# Reading an interface: a minibinder against EvgA

The target is the DNA-binding transcriptional activator EvgA from Escherichia coli: MNAIIIDDHPLAIAAIRNLLIKNDIEILAELTEGGSAVQRVETLKPDIVIIDVDIPGVNGIQVLETLRKRQYSGIIIIVSAKNDHFYGKHCADAGANGFVSKKEGMNNIIAAIEAAKNGYCYFPFSLNRFVGSLTSDQQKTRLLIETRKLVSCGIF

The starting binder has 75 residues: SPESPEQYVVARRSADGTFEGPFLVRVGGKEYPLELPPDFRLTYDQLIAIAREIARTKSPELGLDLVRAFEEAAQ

Folding the sequences together gives this model.
């Protein structure tokens, strides 16, 4: 398999490069901005595109959206320097195969690629709901009650 | 690193942007495979809600209860 890396941070590019080489993934190009990204992907036809969200020019999510609108069918993994998963829903809705925080470890990029090779999308998540100090039975009961409330309200 | 396992979910994306089963939740080095009812699809928000409940409770059974609740609401 082969890949393009799109990231404007030299240390991140070097780390991702070394990670891909260790996993027998050929690197076709390393880009430092978004403005040429769509053309380069359409010309080089990589199997994998790894895109940082925060790149100069056209940002990484805009590149993702444009590639999918133009029917690029390869694997797209979005990476972010931040450790929050704020972009997860937007990346999923735009058709990314996965989202990875670089601060949670570069090895997660390989996990996302392996999932994508098998036709799965990869989404990290964080706990943002507090349940308190409940017993296992109390947690099960509370979950069922809260689930019914959320579903009946149309939130899900 | 094996000492810092990520919490994540993997699922197949359908053409309409929803997610179909089976899917897998990974928490603390353990994997929880979940099956969906036939032809039932999840939004991204529903998928993450299920993944969060499994991570909080360590209970795939509660994850399945949530799937059933979403299925009932869709009827």
């Amino acid at each position: 398999m082969n890949a393009i890396i799109i990231d404007d941070h030299p240390l991140a590019i070097a780390a991702i490069r070394n990670l891909l080489i260790k996993n027998d993934i050929e690197i076709l190009a390393e880009l430092t901005e978004g403005g040429s990204a769509v053309q380069r992907v359409e010309t080089l036809k990589p199997d994998i595109v790894i895109i940082d969200v925060d790149i100069p020019g056209v940002n990484g999510i805009q590149v993702l959206e444009t590639l999918r609108k133009r029917q690029y069918s390869g694997i797209i993994i979005i990476v972010s320097a931040k450790n929050d998963h704020f972009y997860g829903k937007h990346c999923a809705d735009a058709g990314a195969n996965g989202f990875v925080s670089k601060k949670e470890g570069m090895n997660n990029i390989i996990a996302a690629i392996e999932a994508a090779k098998n036709g799965y999308c990869y989404f990290p998540f964080s706990l943002n709901r507090f349940v308190g100090s409940l017993t296992s039975d109390q947690q099960k009961t509370r979950l069922l009650i809260e689930t019914r409330k959320l579903v009946s309200c149309g939130i899900f | 690193s094996p000492e810092s396992p990520e919490q994540y979910v993997v699922a197949r994306r359908s053409a309409d942007g929803t997610f179909e089963g089976p899917f897998l939740v990974r928490v603390g080095g353990k994997e929880y495979p979940l099956e969906l009812p036939p032809d039932f699809r999840l939004t991204y928000d529903q998928l993450i809600a299920i993944a969060r409940e499994i991570a909080r409770t360590k209970s795939p059974e509660l994850g399945l209860d949530l799937v059933r609740a979403f299925e009932e609401a869709a009827q």

The binder's first strand pairs with a target strand, making backbone hydrogen bonds to target C121, F123 and F125. Its first helix lies against target K89, A92, F123 and F125, and its second reaches target T147, V151 and F156.

Every structure and binding outcome here is a prediction, with no measurement behind it. Each trial modifies the parent sequence, meaning the best design so far.

## Trial 1: I50V/R52Q

Q: Would the I50V/R52Q variant bind less well than the parent sequence?

A: No, it is predicted to bind better. In the first helix, binder R52 touches target F125 and hydrogen-bonds to the backbone of target S126. Glutamine keeps both interactions and adds target L127 and F130, so a shorter, neutral side chain may suit this nonpolar patch. Binder position 50 has no steady contact either way, and the second helix rearranges its contacts. Neither change is tested alone, and both carry forward.

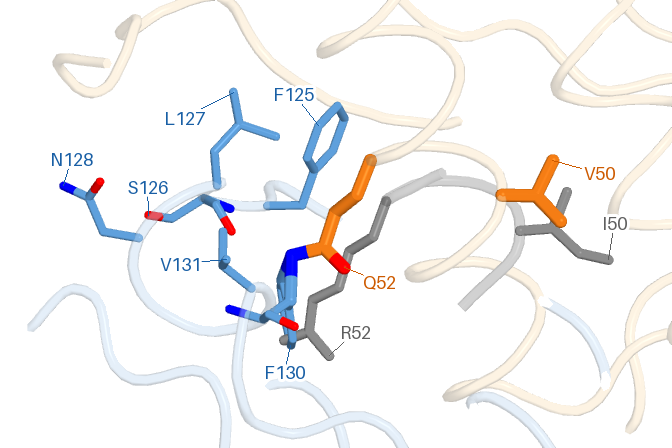
I50V/R52Q near target F125, S126, L127 and F130, with old side chains gray, new ones orange and target residues blue. In every panel, a dashed line is a polar contact in that particular model; the text goes by what most predictions agree on, which may be fewer bonds.

## Trial 2: V25L

Q: True or false: with V25L, the binder no longer binds as well as the parent sequence.

A: True, predicted binding is far weaker. Both valine and leucine at this third-strand position touch target F125, so the contacts do not explain the drop. Perhaps the compact, beta-branched valine fits the strand and the available space better.

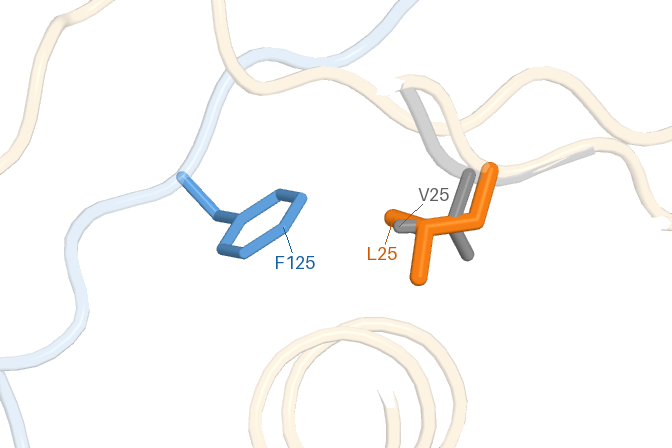
V25L beside target F125.

## Trial 3: R13M

Q: Tell me what R13M does to affinity.

A: It lowers the predicted affinity. In the first strand, binder R13 hydrogen-bonds to the backbone of target A92. Methionine rests against target G95 and C121, but its side chain cannot donate that bond. Binder D45 also loses its salt bridge to target K89. These polar losses plausibly outweigh the new packing.

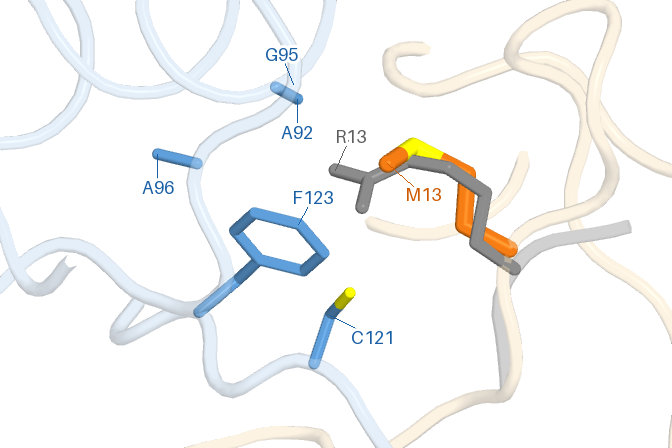
R13M among target A92, G95 and C121.

## Trial 4: A49R/L66S

Q: Report the expected outcome of A49R/L66S relative to the parent sequence.

A: Binding is likely impaired. In the first helix, binder A49 only grazes target L134, while arginine reaches target F130. In the second, serine gives up the packing of binder L66 against target T141 and I145, and the pose shifts. Losing that nonpolar contact may be costly, but either change could be responsible.

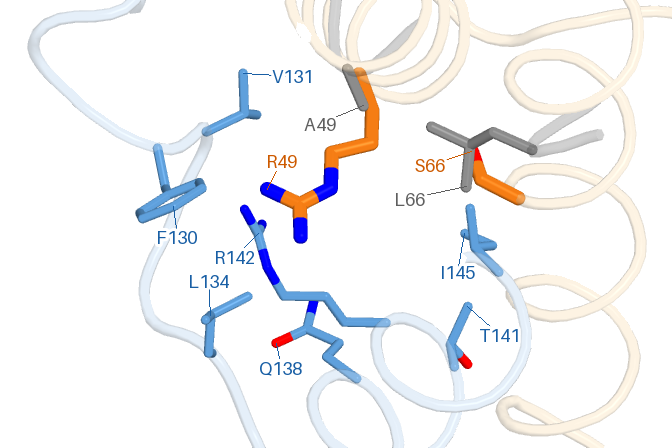
A49R/L66S with target F130, L134, T141 and I145.

## Trial 5: V10Y/F19L

Q: Rate V10Y/F19L: helps, hurts, or neutral?

A: It hurts predicted binding badly. On the pairing strand, binder Y10 keeps target Y122 but trades target C121 for A115 and Y120. On the second strand, binder L19 keeps target F123 and also loses C121. The pose shifts, suggesting that the reshaped side chains seat the sheet less well, though their effects cannot be separated.

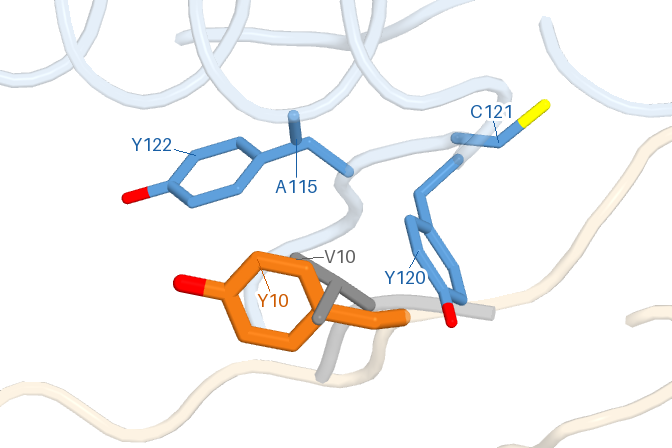
V10Y with target A115, Y120, C121 and Y122.

## Trial 6: Y44G/A49F

Q: What does Y44G/A49F do to binding?

A: It greatly weakens modelled binding. In the first helix, binder Y44 covers target G88, K89, A92 and F123, whereas glycine offers only a backbone hydrogen bond to target D93. Binder F49 gains target T147 and F156, but the pose moves and binder V10 leaves target C121 and Y122. The new ring probably cannot make up for the one removed.

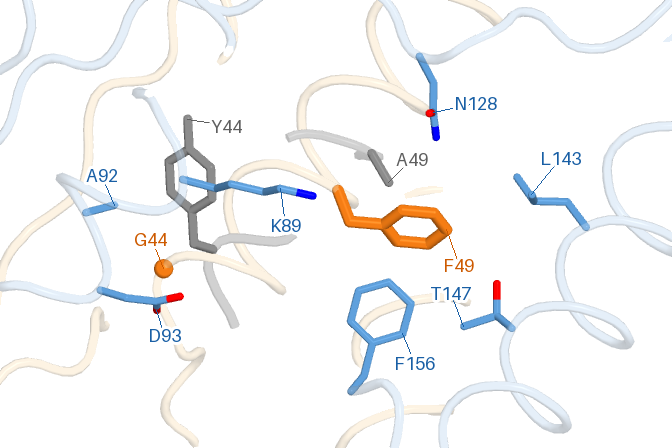
Y44G/A49F with target K89, A92, D93, T147 and F156.

## Trial 7: V10D/L66F

Q: Would the V10D/L66F variant bind less well than the parent sequence?

A: Yes, it is expected to bind far less well. Binder D10 touches target Y120 in place of C121 and Y122, while binder F66 retains target T141 and I145 and adds R142. Aspartate is the likelier culprit, since it forms strands poorly and is costly to bury, but the trial does not isolate it.

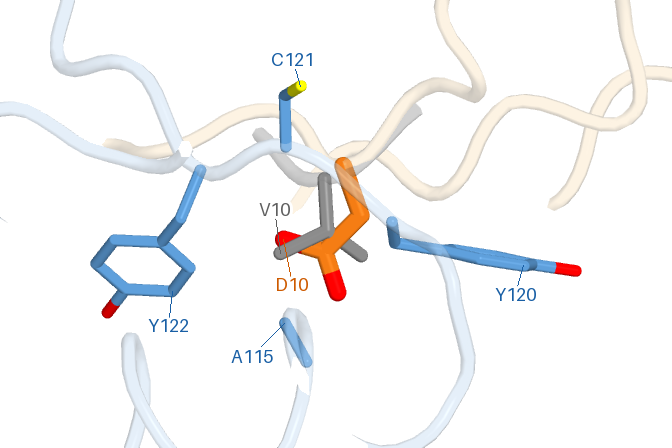
V10D near target Y120, C121 and Y122.

## Trial 8: E6N

Q: True or false: with E6N, binding falls below that of the parent sequence.

A: False, predicted binding is about the same. Binder E6, in the loop before the first strand, has no steady contact in the parent sequence. Asparagine hydrogen-bonds to target N108, but a bond from a loop may do little more than replace one with water. The change is not kept.

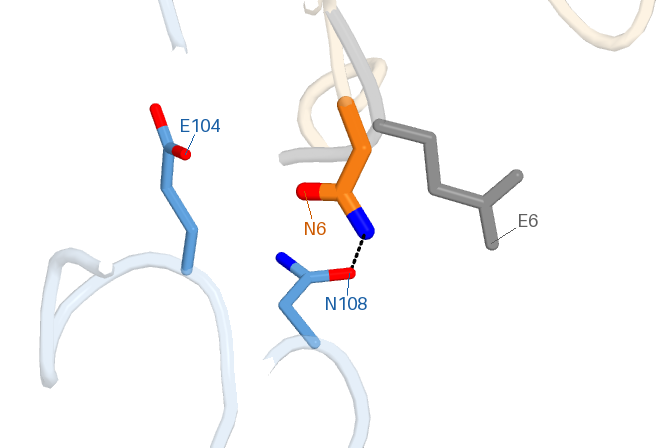
E6N near target E104 and N108.

## Trial 9: E3Q/E72I

Q: Tell me what E3Q/E72I does to affinity.

A: It leaves computed affinity about unchanged. Binder loop residue E3 touches target S126 and sits near the like charge of target E104; glutamine instead hydrogen-bonds to target N83. In the second helix, isoleucine removes the salt bridge from binder E72 to target R148. The effects may cancel, or both may be small. Neither change is kept.

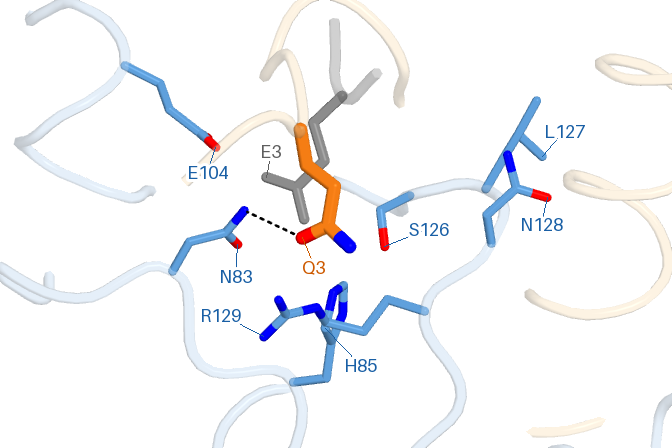
E3Q with target N83, E104 and S126.

## Trial 10: Q52Y

Q: Report the expected outcome of Q52Y relative to the parent sequence.

A: Binding is likely much impaired. Tyrosine still meets target F125 and L127, but loses target F130 and the hydrogen bond to the target's S126 backbone, and the pose shifts. Both arginine and glutamine make that bond, which suggests that the rigid ring cannot put a donor in the same place.

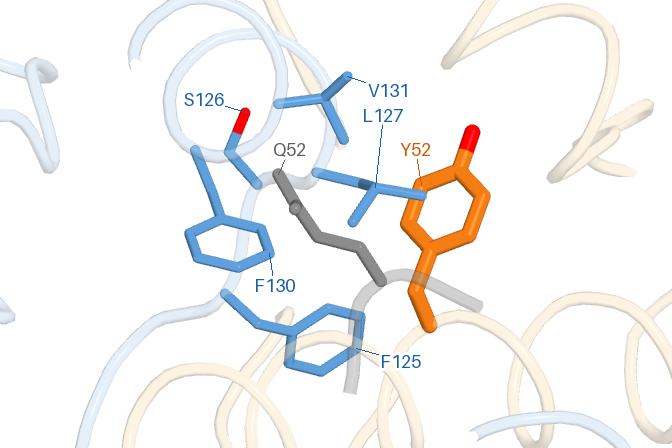
Q52Y with target F125, S126, L127 and F130.

## Trial 11: A51V

Q: Rate A51V: helps, hurts, or neutral?

A: It hurts severely in the prediction. This first-helix position still touches target F125, but binder I48 and Q52 lose that ring, and binder L47 loses target F123. Valine's extra bulk seems to prop the helix away from the target, at the expense of its neighbors.

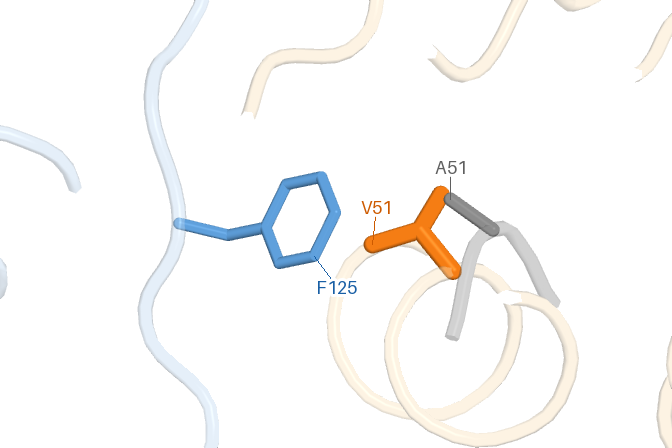
A51V against target F125.

## Trial 12: V25F/L62M

Q: What does V25F/L62M do to binding?

A: It weakens predicted binding. Despite its size, binder F25 loses valine's steady contact with target F125. In the second helix, binder M62 only brushes target K149, where leucine packs against it. Either loss could matter, though the result agrees with V25L in suggesting that position 25 accommodates larger residues poorly.

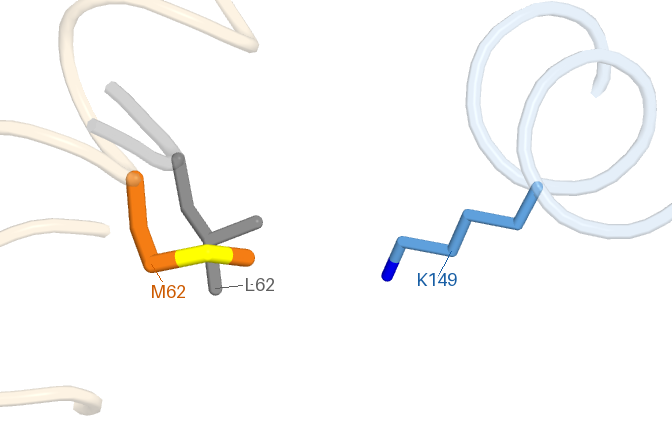
L62M beside target K149.

## Trial 13: R12K

Q: Would the R12K variant bind less well than the parent sequence?

A: No, it is predicted to bind about as well. On the first strand, lysine preserves the packing against target Y120 but drops arginine's hydrogen bond to the backbone of target N118. That bond appears dispensable while a long side chain still lies along the ring. The parent sequence keeps R12.

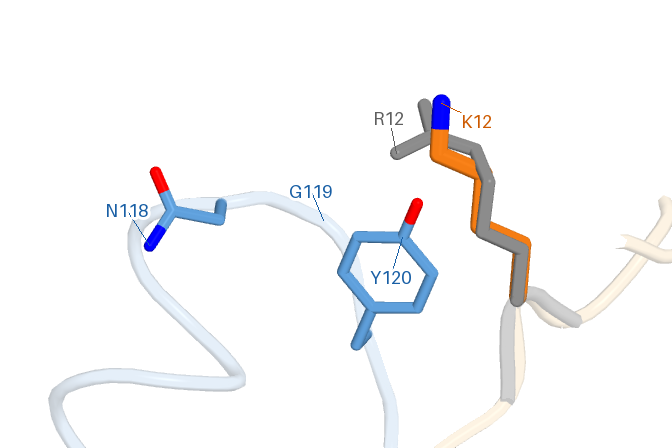
R12K with target N118, G119 and Y120.

## Trial 14: F19Y/A55S

Q: True or false: with F19Y/A55S, the binder no longer binds as well as the parent sequence.

A: False, it is now predicted to bind better. Each change adds a hydroxyl and preserves the packing: binder Y19 on target C121 and F123, and first-helix S55 on target F125. Neither hydroxyl shows a hydrogen bond to the target. Binder R13 gains one to the backbone of target G95, so the benefit may be indirect. Both changes carry forward, with their separate contributions unknown.

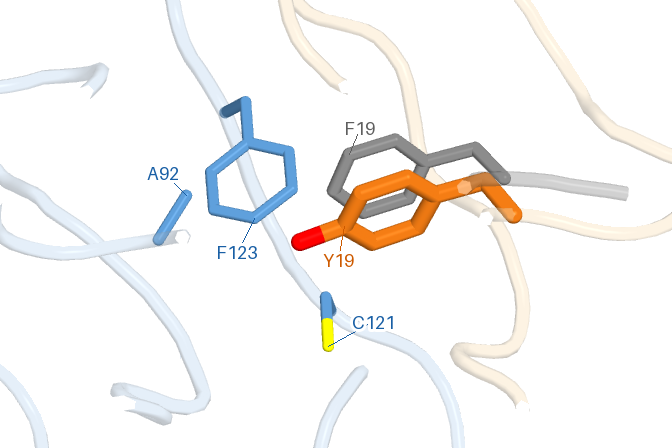
F19Y with target A92, C121 and F123.

## Trial 15: Q7R

Q: Tell me what Q7R does to affinity.

A: It raises the predicted affinity. At the start of the first strand, arginine keeps the backbone pairing and packing with target F125 and extends to target L127. Binder Y8 gains hydrogen bonds to target E104 and the backbone of target S101. These additions apparently outweigh the lost contacts, which include binder Y19 with target C121 and binder L47 with target F123. The change carries forward.

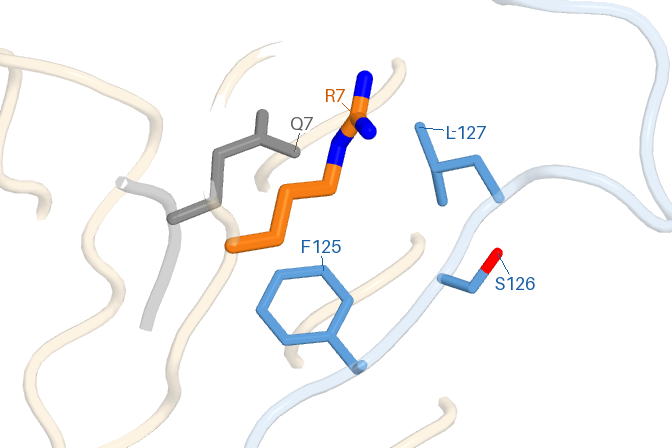
Q7R with target F125, S126 and L127.

## Trial 16: A15P/A69E

Q: Report the expected outcome of A15P/A69E relative to the parent sequence.

A: Binding is likely comparable. Binder loop position 15 has no steady contact before or after, and second-helix position 69 goes from none to grazing target L144. Elsewhere, binder Q46 gains a hydrogen bond to target T147 and binder E53 a salt bridge to target K140, perhaps offset by the like charge of binder R56 near that lysine. Neither change is kept.

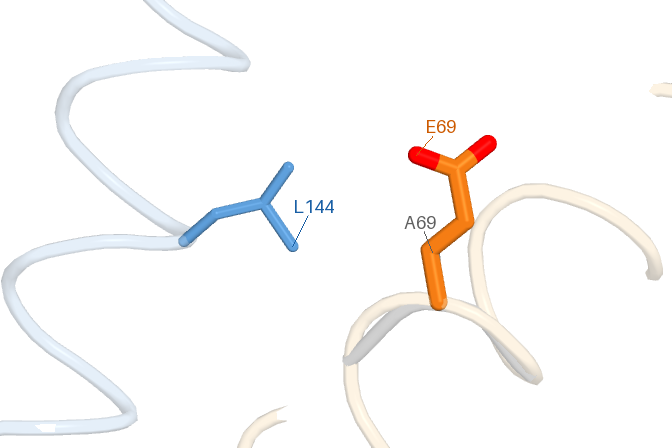
A69E near target L144, with the old binder laid onto the new pose.

## The final design

The best design carries Q7R/F19Y/I50V/R52Q/A55S. It is predicted to bind far better than the starting binder, and its interface is modelled with confidence.

Its sequence is: SPESPERYVVARRSADGTYEGPFLVRVGGKEYPLELPPDFRLTYDQLIAVAQEISRTKSPELGLDLVRAFEEAAQ

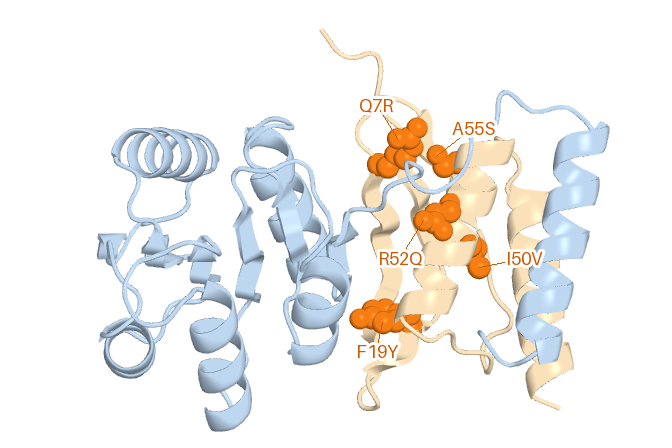
The final complex, with the target pale blue, the binder pale orange and side chains that differ from the start as orange spheres.

## What this target wants from a binder

The predictions favor a strand that pairs with target C121, F123 and F125 through the backbone of binder positions 11, 9 and 7. Along it, they favor arginine at 7 for reach, valine at 10 for compact packing, and arginine at 13 for hydrogen bonds to the target backbone. Position 12 accepts lysine or arginine.

Around target F125, they favor a close fit: binder valine at 25, alanine at 51, and a flexible hydrogen-bond donor such as glutamine at 52. Paired changes also point, less firmly, to tyrosines at binder 19 and 44, a small residue at 55, and leucine at 66.

The predictions argue against added bulk at binder 25 or 51, a ring at 52, and removing the polar tip at 13. The changes tried in loops or at binder 69 and 72 make little computed difference.